The binder covered a mixed surface on a nucleotidyltransferase domain-containing protein from Bacillota: a helix with exposed leucines, the neighbouring strands, and loops rich in aspartate. It was a 66-residue minibinder of three helices. Nothing was tested at the bench; all structures and effects on binding were computed.

Target sequence: MRDLSQIKEKIGHLQTFFHQQRQVMTVYIFGSFGTSEQSPLSDIDLAVLFDSNLSLLDELRFAAEVSSVLGRDDVDVINLNKAPVYIQHRAIYSGSRIYEKTPEKTQDFIENVLEEYHDYEFIYRKFQDDCRLGLMEEYLDG

Starting binder: MSDLDELRRYAVRIVRKLANSDSGPHFRFREEQAIEALEETTDPPERKLFRDILAEMRRVEAERRQ

The predicted pose of the binder on its target:
């Protein structure tokens, strides 16, 4: 279970902010922050599902506002609508959902990610197996 | 104007953090976003912002190869 006590009051402020942003549907916090793997270099990684397309400029403005609400400059905001499926899956299954405007939108997103991730996982597992058979020690990050 | 400066500082910090802590696929995703934004944007100050982000990404990539 992720421990968010370091920013507990700010989580409430974030939820209020997300509610005021019409386009924000679902928000996850993911990555190492609040886990046993957290280090001093850990960003707060937020994954946001929007109901519309945002330009990169709009994404950056949104991220600046989130950083301001948190009072921190180590926040990374990731647009789930555009993110590669492995990031989408990581946010859903390794992250913690901290905001949801419409449960149905979240469920639809999760279902689509799960379908796409199964195809991705098959290809990724085959690559991993091929690397292990080749004994590729220094070429793998894990 | 000062709004764009703040966004530049944020984006540059993220680029540097990703270079120190993340694999190539996430960095590539962010790079593709910036390239696409530059292609879609006609406003000169906004184009400069995206060019500055890409320049930092190129700098960081060069350092990582060393």
């Amino acid at each position: 279970m992720r421990d968010l006590s370091q920013i507990k009051e700010k989580i409430g402020h974030l939820q209020t902010f997300f509610h005021q942003q019409r386009q924000v549907m679902t928000v996850y916090i993911f990555g190492s922050f609040g886990t046993s793997e957290q280090s001093p270099l850990s960003d707060i990684d937020l994954a946001v599902l929007f109901d519309s397309n945002l330009s990169l400029l709009d994404e950056l403005r949104f991220a600046a506002e989130v950083s301001s609400v948190l009072g921190r400059d180590d926040v990374d905001v990731i647009n789930l609508n555009k993110a590669p499926v492995y990031i989408q899956h990581r946010a859903i299954y390794s992250g913690s959902r901290i905001y949801e405007k419409t449960p149905e939108k979240t469920q639809d997103f999760i279902e689509n990610v799960l379908e796409e991730y199964h195809d991705y996982e098959f290809i990724y597992r085959k690559f991993q197996d091929d690397c292990r058979l080749g004994l590729m020690e220094e070429y793998l990050d894990g | 104007m000062s709004d764009l400066d703040e966004l530049r500082r944020y984006a540059v910090r993220i680029v540097r953090k990703l270079a120190n802590s993340d694999s190539g696929p996430h960095f590539r995703f962010r790079e593709e976003q910036a390239i696409e934004a530059l292609e879609e944007t006609t406003d000169p100050p906004e184009r400069k912002l995206f060019r500055d982000i890409l320049a930092e990404m190129r700098r960081v990539e060069a350092e990582r190869r060393q």

Each variant changed only the binder and was compared with the parent sequence, the best design up to that point.

Aspartate 3 to tyrosine, leucine 7 to glutamine and tyrosine 10 to leucine: predicted binding fell far below the starting design. No reliable complex emerged. In that design, binder Asp3 had paired with target Arg61, Leu7 had lain against target Leu60 and Arg61, and Tyr10 had hydrogen-bonded to the backbone of target Val75 and Val77. Losing a charge, a nonpolar side chain and a hydroxyl together probably unmoored the first helix.

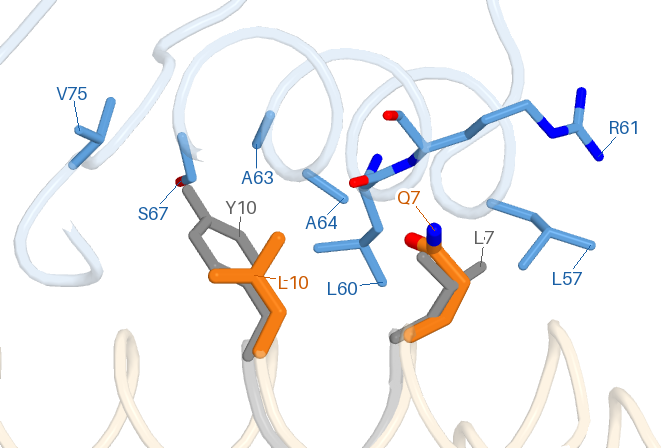
Tyrosine 10 to leucine and leucine 7 to glutamine near target Leu60, Arg61 and Val75, with old side chains gray, new ones orange and target residues blue. Here and below, any dashes link polar atoms that lie close in one sampled model; the discussion ignores those that don't recur across predictions.

With leucine 7 to isoleucine, serine 21 to alanine and histidine 26 to arginine in place, the binder was predicted to roughly match the parent sequence. Binder Ile7 added target Leu57 to its contacts, while position 21 stayed free of the target. Binder Arg26 gave up the histidine's contacts with target Tyr86 and Ile87 for salt bridges to Asp45 and Asp76. Gains and losses may have cancelled, and the changes were not kept.

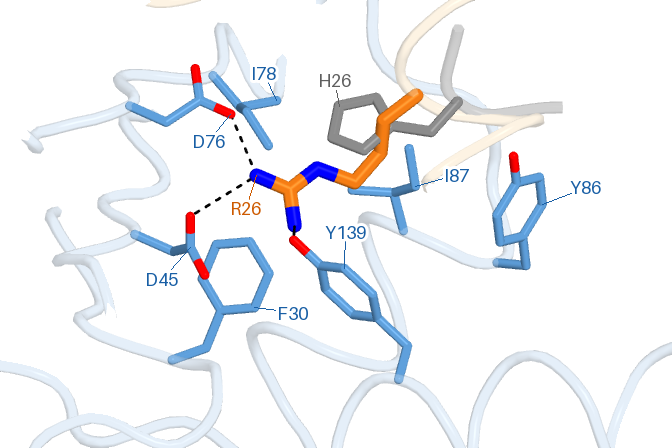
Histidine 26 to arginine among target Asp45, Asp76, Tyr86 and Ile87.

Serine 23 to asparagine, glycine 24 to leucine and histidine 26 to arginine were together predicted to enhance affinity over the parent sequence. Binder Arg26 again bridged target Asp45 and Asp76, and now also rested on target Phe30 and Ile78. Arginine suits such a site, having a charged tip on a long aliphatic stem. Binder positions 23 and 24 made no lasting contact, but may have helped by shaping the start of the second helix. All three changes were carried forward.

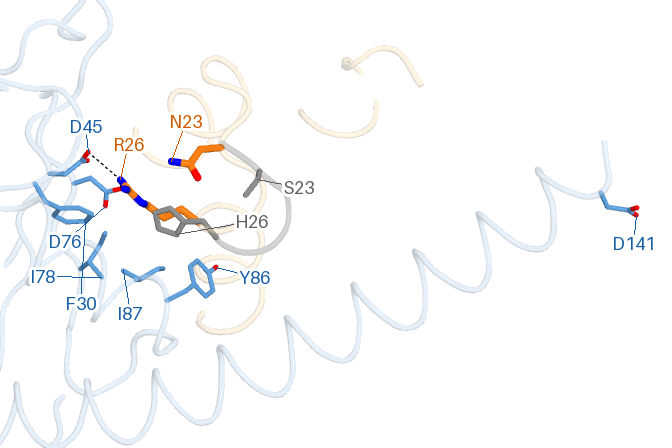
Histidine 26 to arginine and serine 23 to asparagine, with target Phe30, Asp45, Asp76 and Ile78.

Arginine 26 to isoleucine, arginine 30 to methionine and phenylalanine 50 to asparagine: modelled binding dropped steeply, leaving no dependable placement. Both binder arginines had paired with target Asp76, and Phe50 had covered target Leu56. Putting nonpolar groups opposite the acids and a polar one opposite the leucine plausibly mismatched both patches.

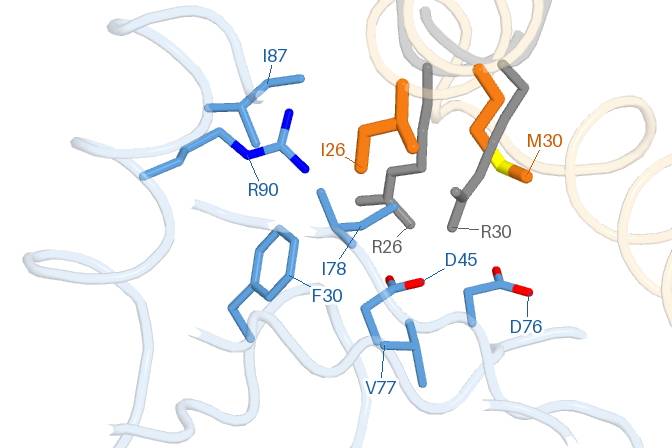
Arginine 26 to isoleucine and arginine 30 to methionine beside target Asp45, Asp76 and Val77.

With leucine 7 to isoleucine and lysine 17 to arginine in place, the binder was expected to outbind the parent sequence. Binder Ile7 again reached target Leu57, and Arg17 kept the lysine's salt bridge to target Asp43 while extending to Asp74. Binder Tyr10 gained contact with target Ala64 and Ser67, and Ala11 with target Leu60, suggesting a closer fit of the first helix. Both changes entered the parent sequence, though their shares of the gain were not separable.

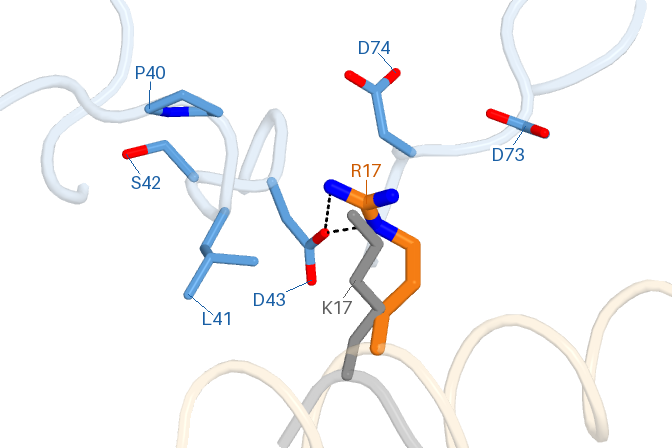
Lysine 17 to arginine near target Asp43, Asp73 and Asp74.

Arginine 17 to phenylalanine, proline 25 to valine and arginine 30 to asparagine were predicted to reduce affinity sharply relative to this new parent. Binder Phe17 still touched target Asp43 but could not pair with its charge, and Asn30 lost the arginine's hold on target Asp76 and Val77. Binder Val25 met target Phe30 as the whole binder shifted, probably for want of those polar anchors.

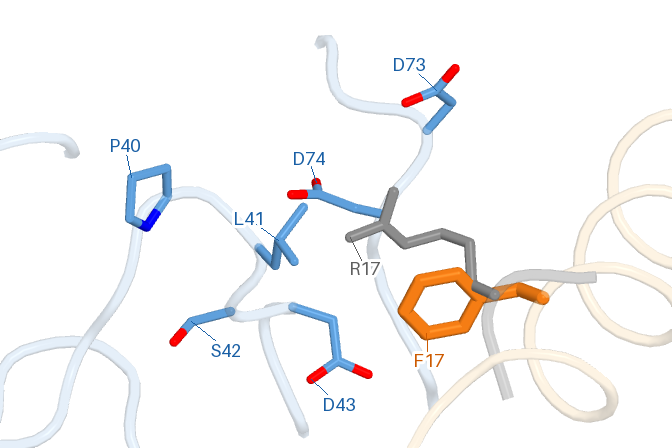
Arginine 17 to phenylalanine near target Asp43 and Asp74.

Arginine 26 to glycine, glutamate 46 to aspartate and phenylalanine 50 to tyrosine: computed binding was down against the parent sequence. Glycine left nothing to pair with target Asp45 and Asp76, and the shorter binder Asp46 only grazed target Leu57. Binder Tyr50 stayed on target Leu56 and hydrogen-bonded to the backbone of Leu57, which apparently did not make up the difference.

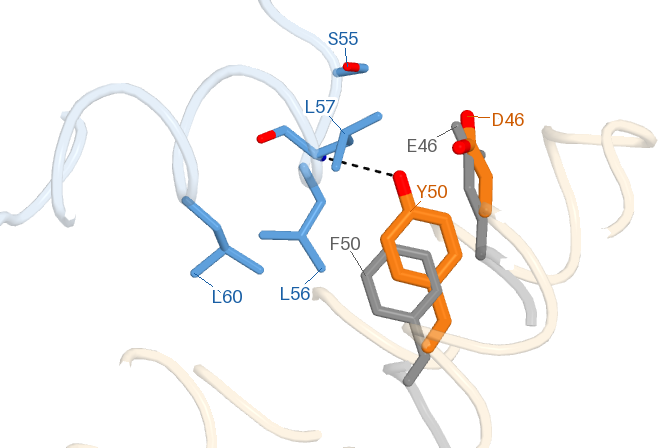
Phenylalanine 50 to tyrosine and glutamate 46 to aspartate beside target Leu56, Leu57 and Leu60.

With isoleucine 7 to alanine, arginine 17 to glutamate and phenylalanine 29 to serine in place, the modelled binder badly underperformed the parent sequence. Its position became uncertain. The small residues removed bulk that had lain on target Leu57, Leu60, Ala83 and Pro84, and binder Glu17 would likely be repelled by target Asp43.

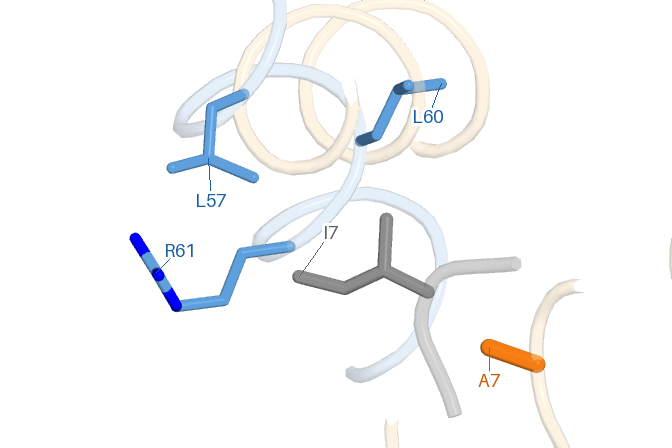
Isoleucine 7 to alanine, overlaid on the parent's pose, with target Leu57, Leu60 and Arg61.

Glutamine 33 to methionine with phenylalanine 50 to tryptophan was predicted to lower affinity compared with the parent sequence. Binder Met33 touched target Leu56 and Lys82 but gave up the hydrogen bond to Glu59. Binder Trp50 spread onto target Leu60, while Ala11 lost contact with that leucine. Either the missing bond or crowding by the larger ring could have been responsible.

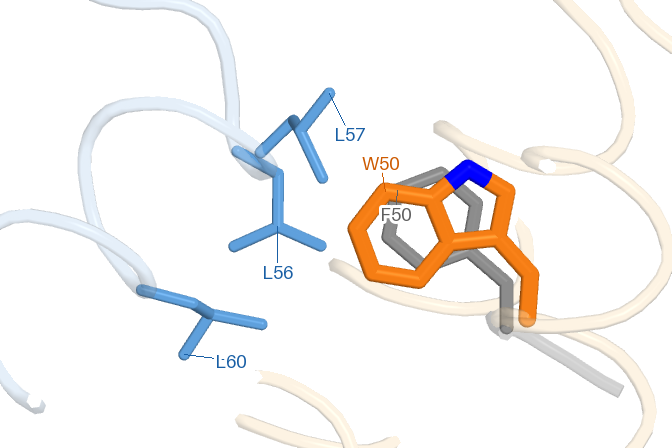
Phenylalanine 50 to tryptophan against target Leu56, Leu57 and Leu60.

Glutamate 46 to phenylalanine and leucine 49 to tyrosine: predicted binding was far weaker than the parent's, with no trustworthy complex. Binder Glu46 had rested on target Leu57, and Leu49 had just brushed it. Aromatic rings often suit a leucine, but two may have been too bulky here.

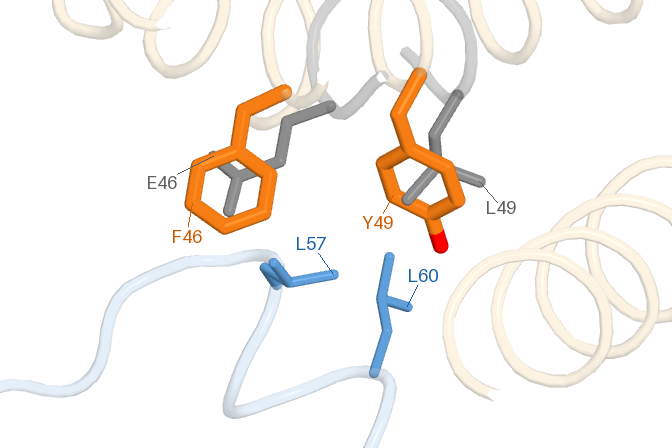
Glutamate 46 to phenylalanine and leucine 49 to tyrosine near target Leu57 and Leu60.

With arginine 17 to leucine and glutamine 33 to arginine in place, the model put the binder about level with the parent sequence. Binder Leu17 touched target Asp74 but lost Asp43. Binder Arg33 stayed on target Leu56, reached Lys82 and turned the hydrogen bond with Glu59 into a salt bridge. One ion pair may have replaced the other; neither change was adopted.

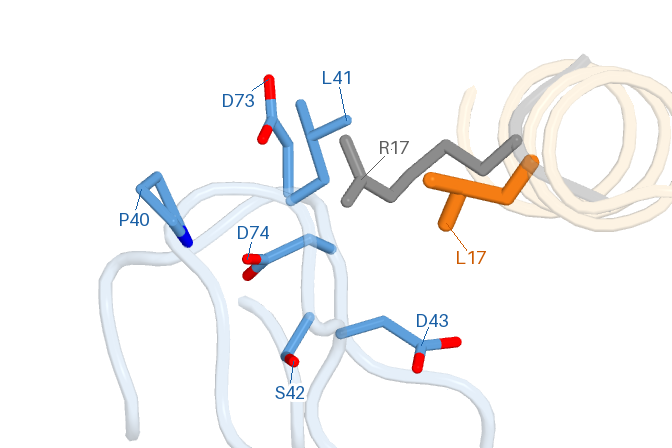
Arginine 17 to leucine near target Asp43 and Asp74.

Glutamate 6 to glutamine, arginine 13 to isoleucine and proline 25 to glutamine were predicted to roughly preserve the parent's affinity. Binder Gln6 remained peripheral, and Ile13 lay against target Asp73 as the arginine had, suggesting that charge mattered little there. Binder Gln25 gained a hydrogen bond to target Tyr86, while Ile7 slipped off target Leu57. The parent was retained.

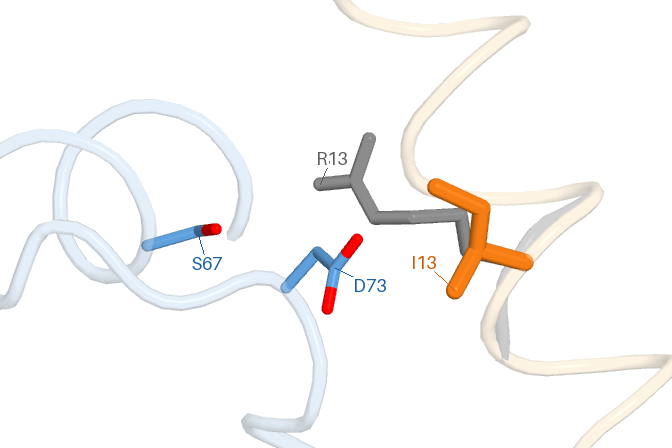
Arginine 13 to isoleucine beside target Ser67 and Asp73.

Aspartate 3 to glutamate and phenylalanine 50 to arginine: modelled binding was well below the parent sequence. Binder Glu3 kept the salt bridge to target Arg61, whereas Arg50 held target Leu56 but lost Leu57. A charge in place of a ring on this nonpolar patch was the likelier cause.

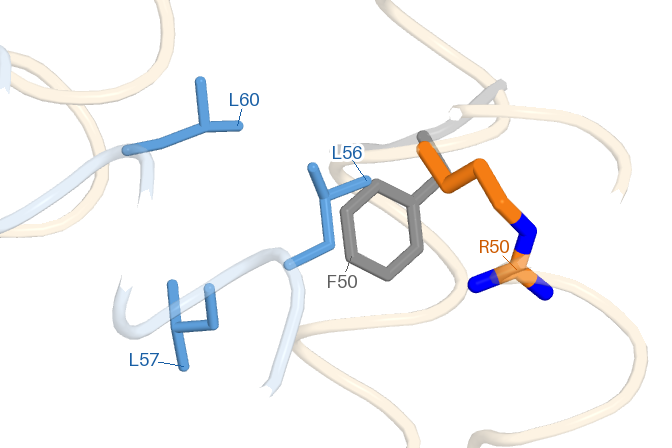
Phenylalanine 50 to arginine at target Leu56, Leu57 and Leu60.

With alanine 34 to methionine, leucine 49 to tyrosine and isoleucine 53 to arginine in place, the binder was expected to fall far short of the parent sequence. It had no well-defined position. The original residues had only skimmed target Leu56, Leu57 and Leu60, so lost contacts explained little. Larger side chains may have crowded the interface or disturbed the binder's own packing.

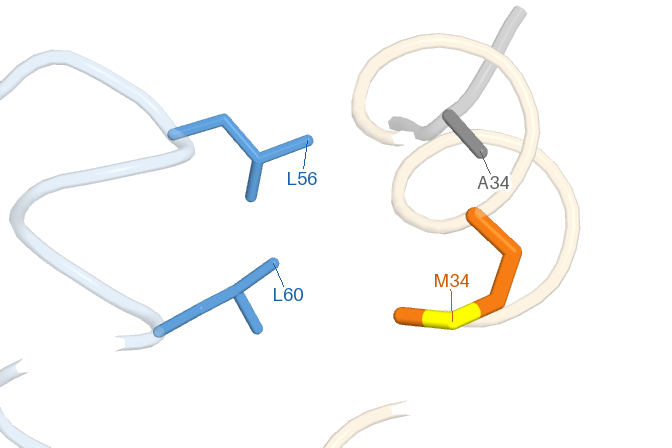
Alanine 34 to methionine near target Leu56 and Leu60.

Tyrosine 10 to methionine with isoleucine 14 to tyrosine was predicted to leave affinity close to the parent's. Binder Met10 still lay on target Leu60, Ala63 and Ala64 but lost the backbone hydrogen bonds. Binder Tyr14 added a hydrogen bond to target Asp76, and Arg17 bonded to the backbone of target Asp73 and Val75, perhaps compensating. The pair was not carried forward.

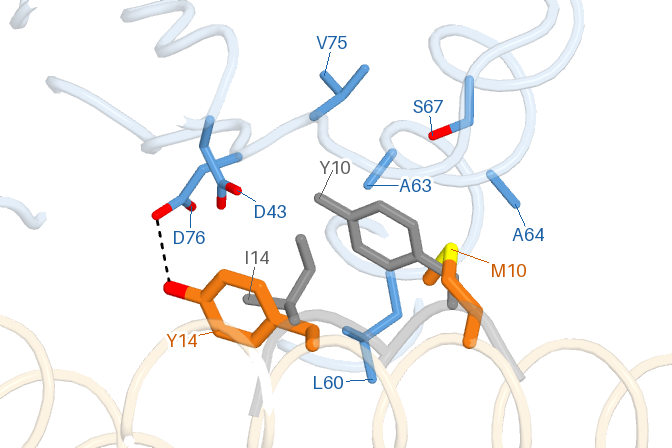
Tyrosine 10 to methionine and isoleucine 14 to tyrosine with target Leu60, Ala63, Val75 and Asp76.

Leucine 4 to phenylalanine, tyrosine 10 to leucine and arginine 26 to lysine: computed binding was sharply down from the parent sequence. Binder Phe4 settled on target Leu57 as Ile7 and Phe50 lost it. Binder Leu10 lost the backbone bonds and, unlike methionine, target Leu60 as well. Binder Lys26 kept its salt bridges but left target Ile78. Poorer nonpolar packing probably contributed.

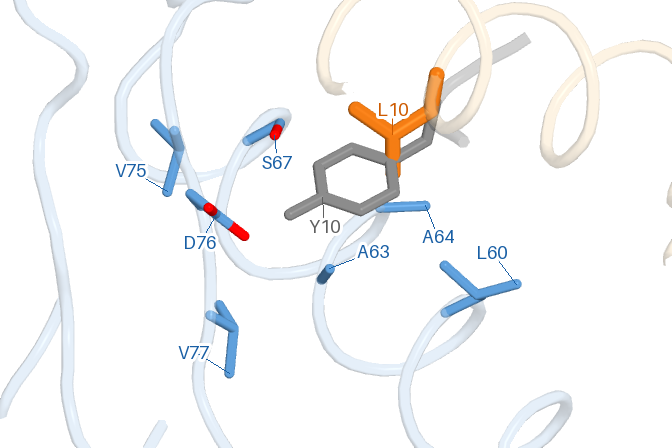
Tyrosine 10 to leucine with target Leu60, Ala63, Ala64, Val75 and Val77.

The best design overall carried Ile7, Arg17, Asn23, Leu24 and Arg26. It was predicted to bind better than the starting design, with a confidently modelled interface.

Best binder: MSDLDEIRRYAVRIVRRLANSDNLPRFRFREEQAIEALEETTDPPERKLFRDILAEMRRVEAERRQ

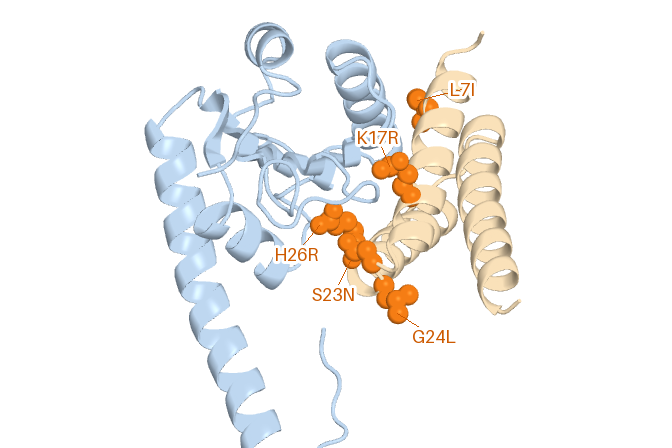
The whole complex, with the target pale blue, the binder pale orange and the side chains that differ from the start as orange spheres.

The predictions favored nonpolar cover for target Leu56, Leu57 and Leu60, supplied by binder Ile7 and Phe50 with small alanines at 11 and 37. Binder Tyr10 linked this patch to the backbone of the target strand, and Phe29 covered target Ala83 and Pro84. Arginines at binder positions 26 and 30 suited the acidic patch of target Asp45 and Asp76. Around the edge, the predictions favored a binder acid at 3 for target Arg61, arginine at 17 for target Asp43, and a hydrogen-bond donor at 33 for target Glu59, although position 17 accepted leucine alongside Arg33.

Since changes came in groups, the cautions were inferences too. Predicted binding suffered in variants that removed binder Arg26 or Arg30, put leucine at 10, made 7 small or polar, replaced Phe50, or added bulk at 34, 46, 49 and 53.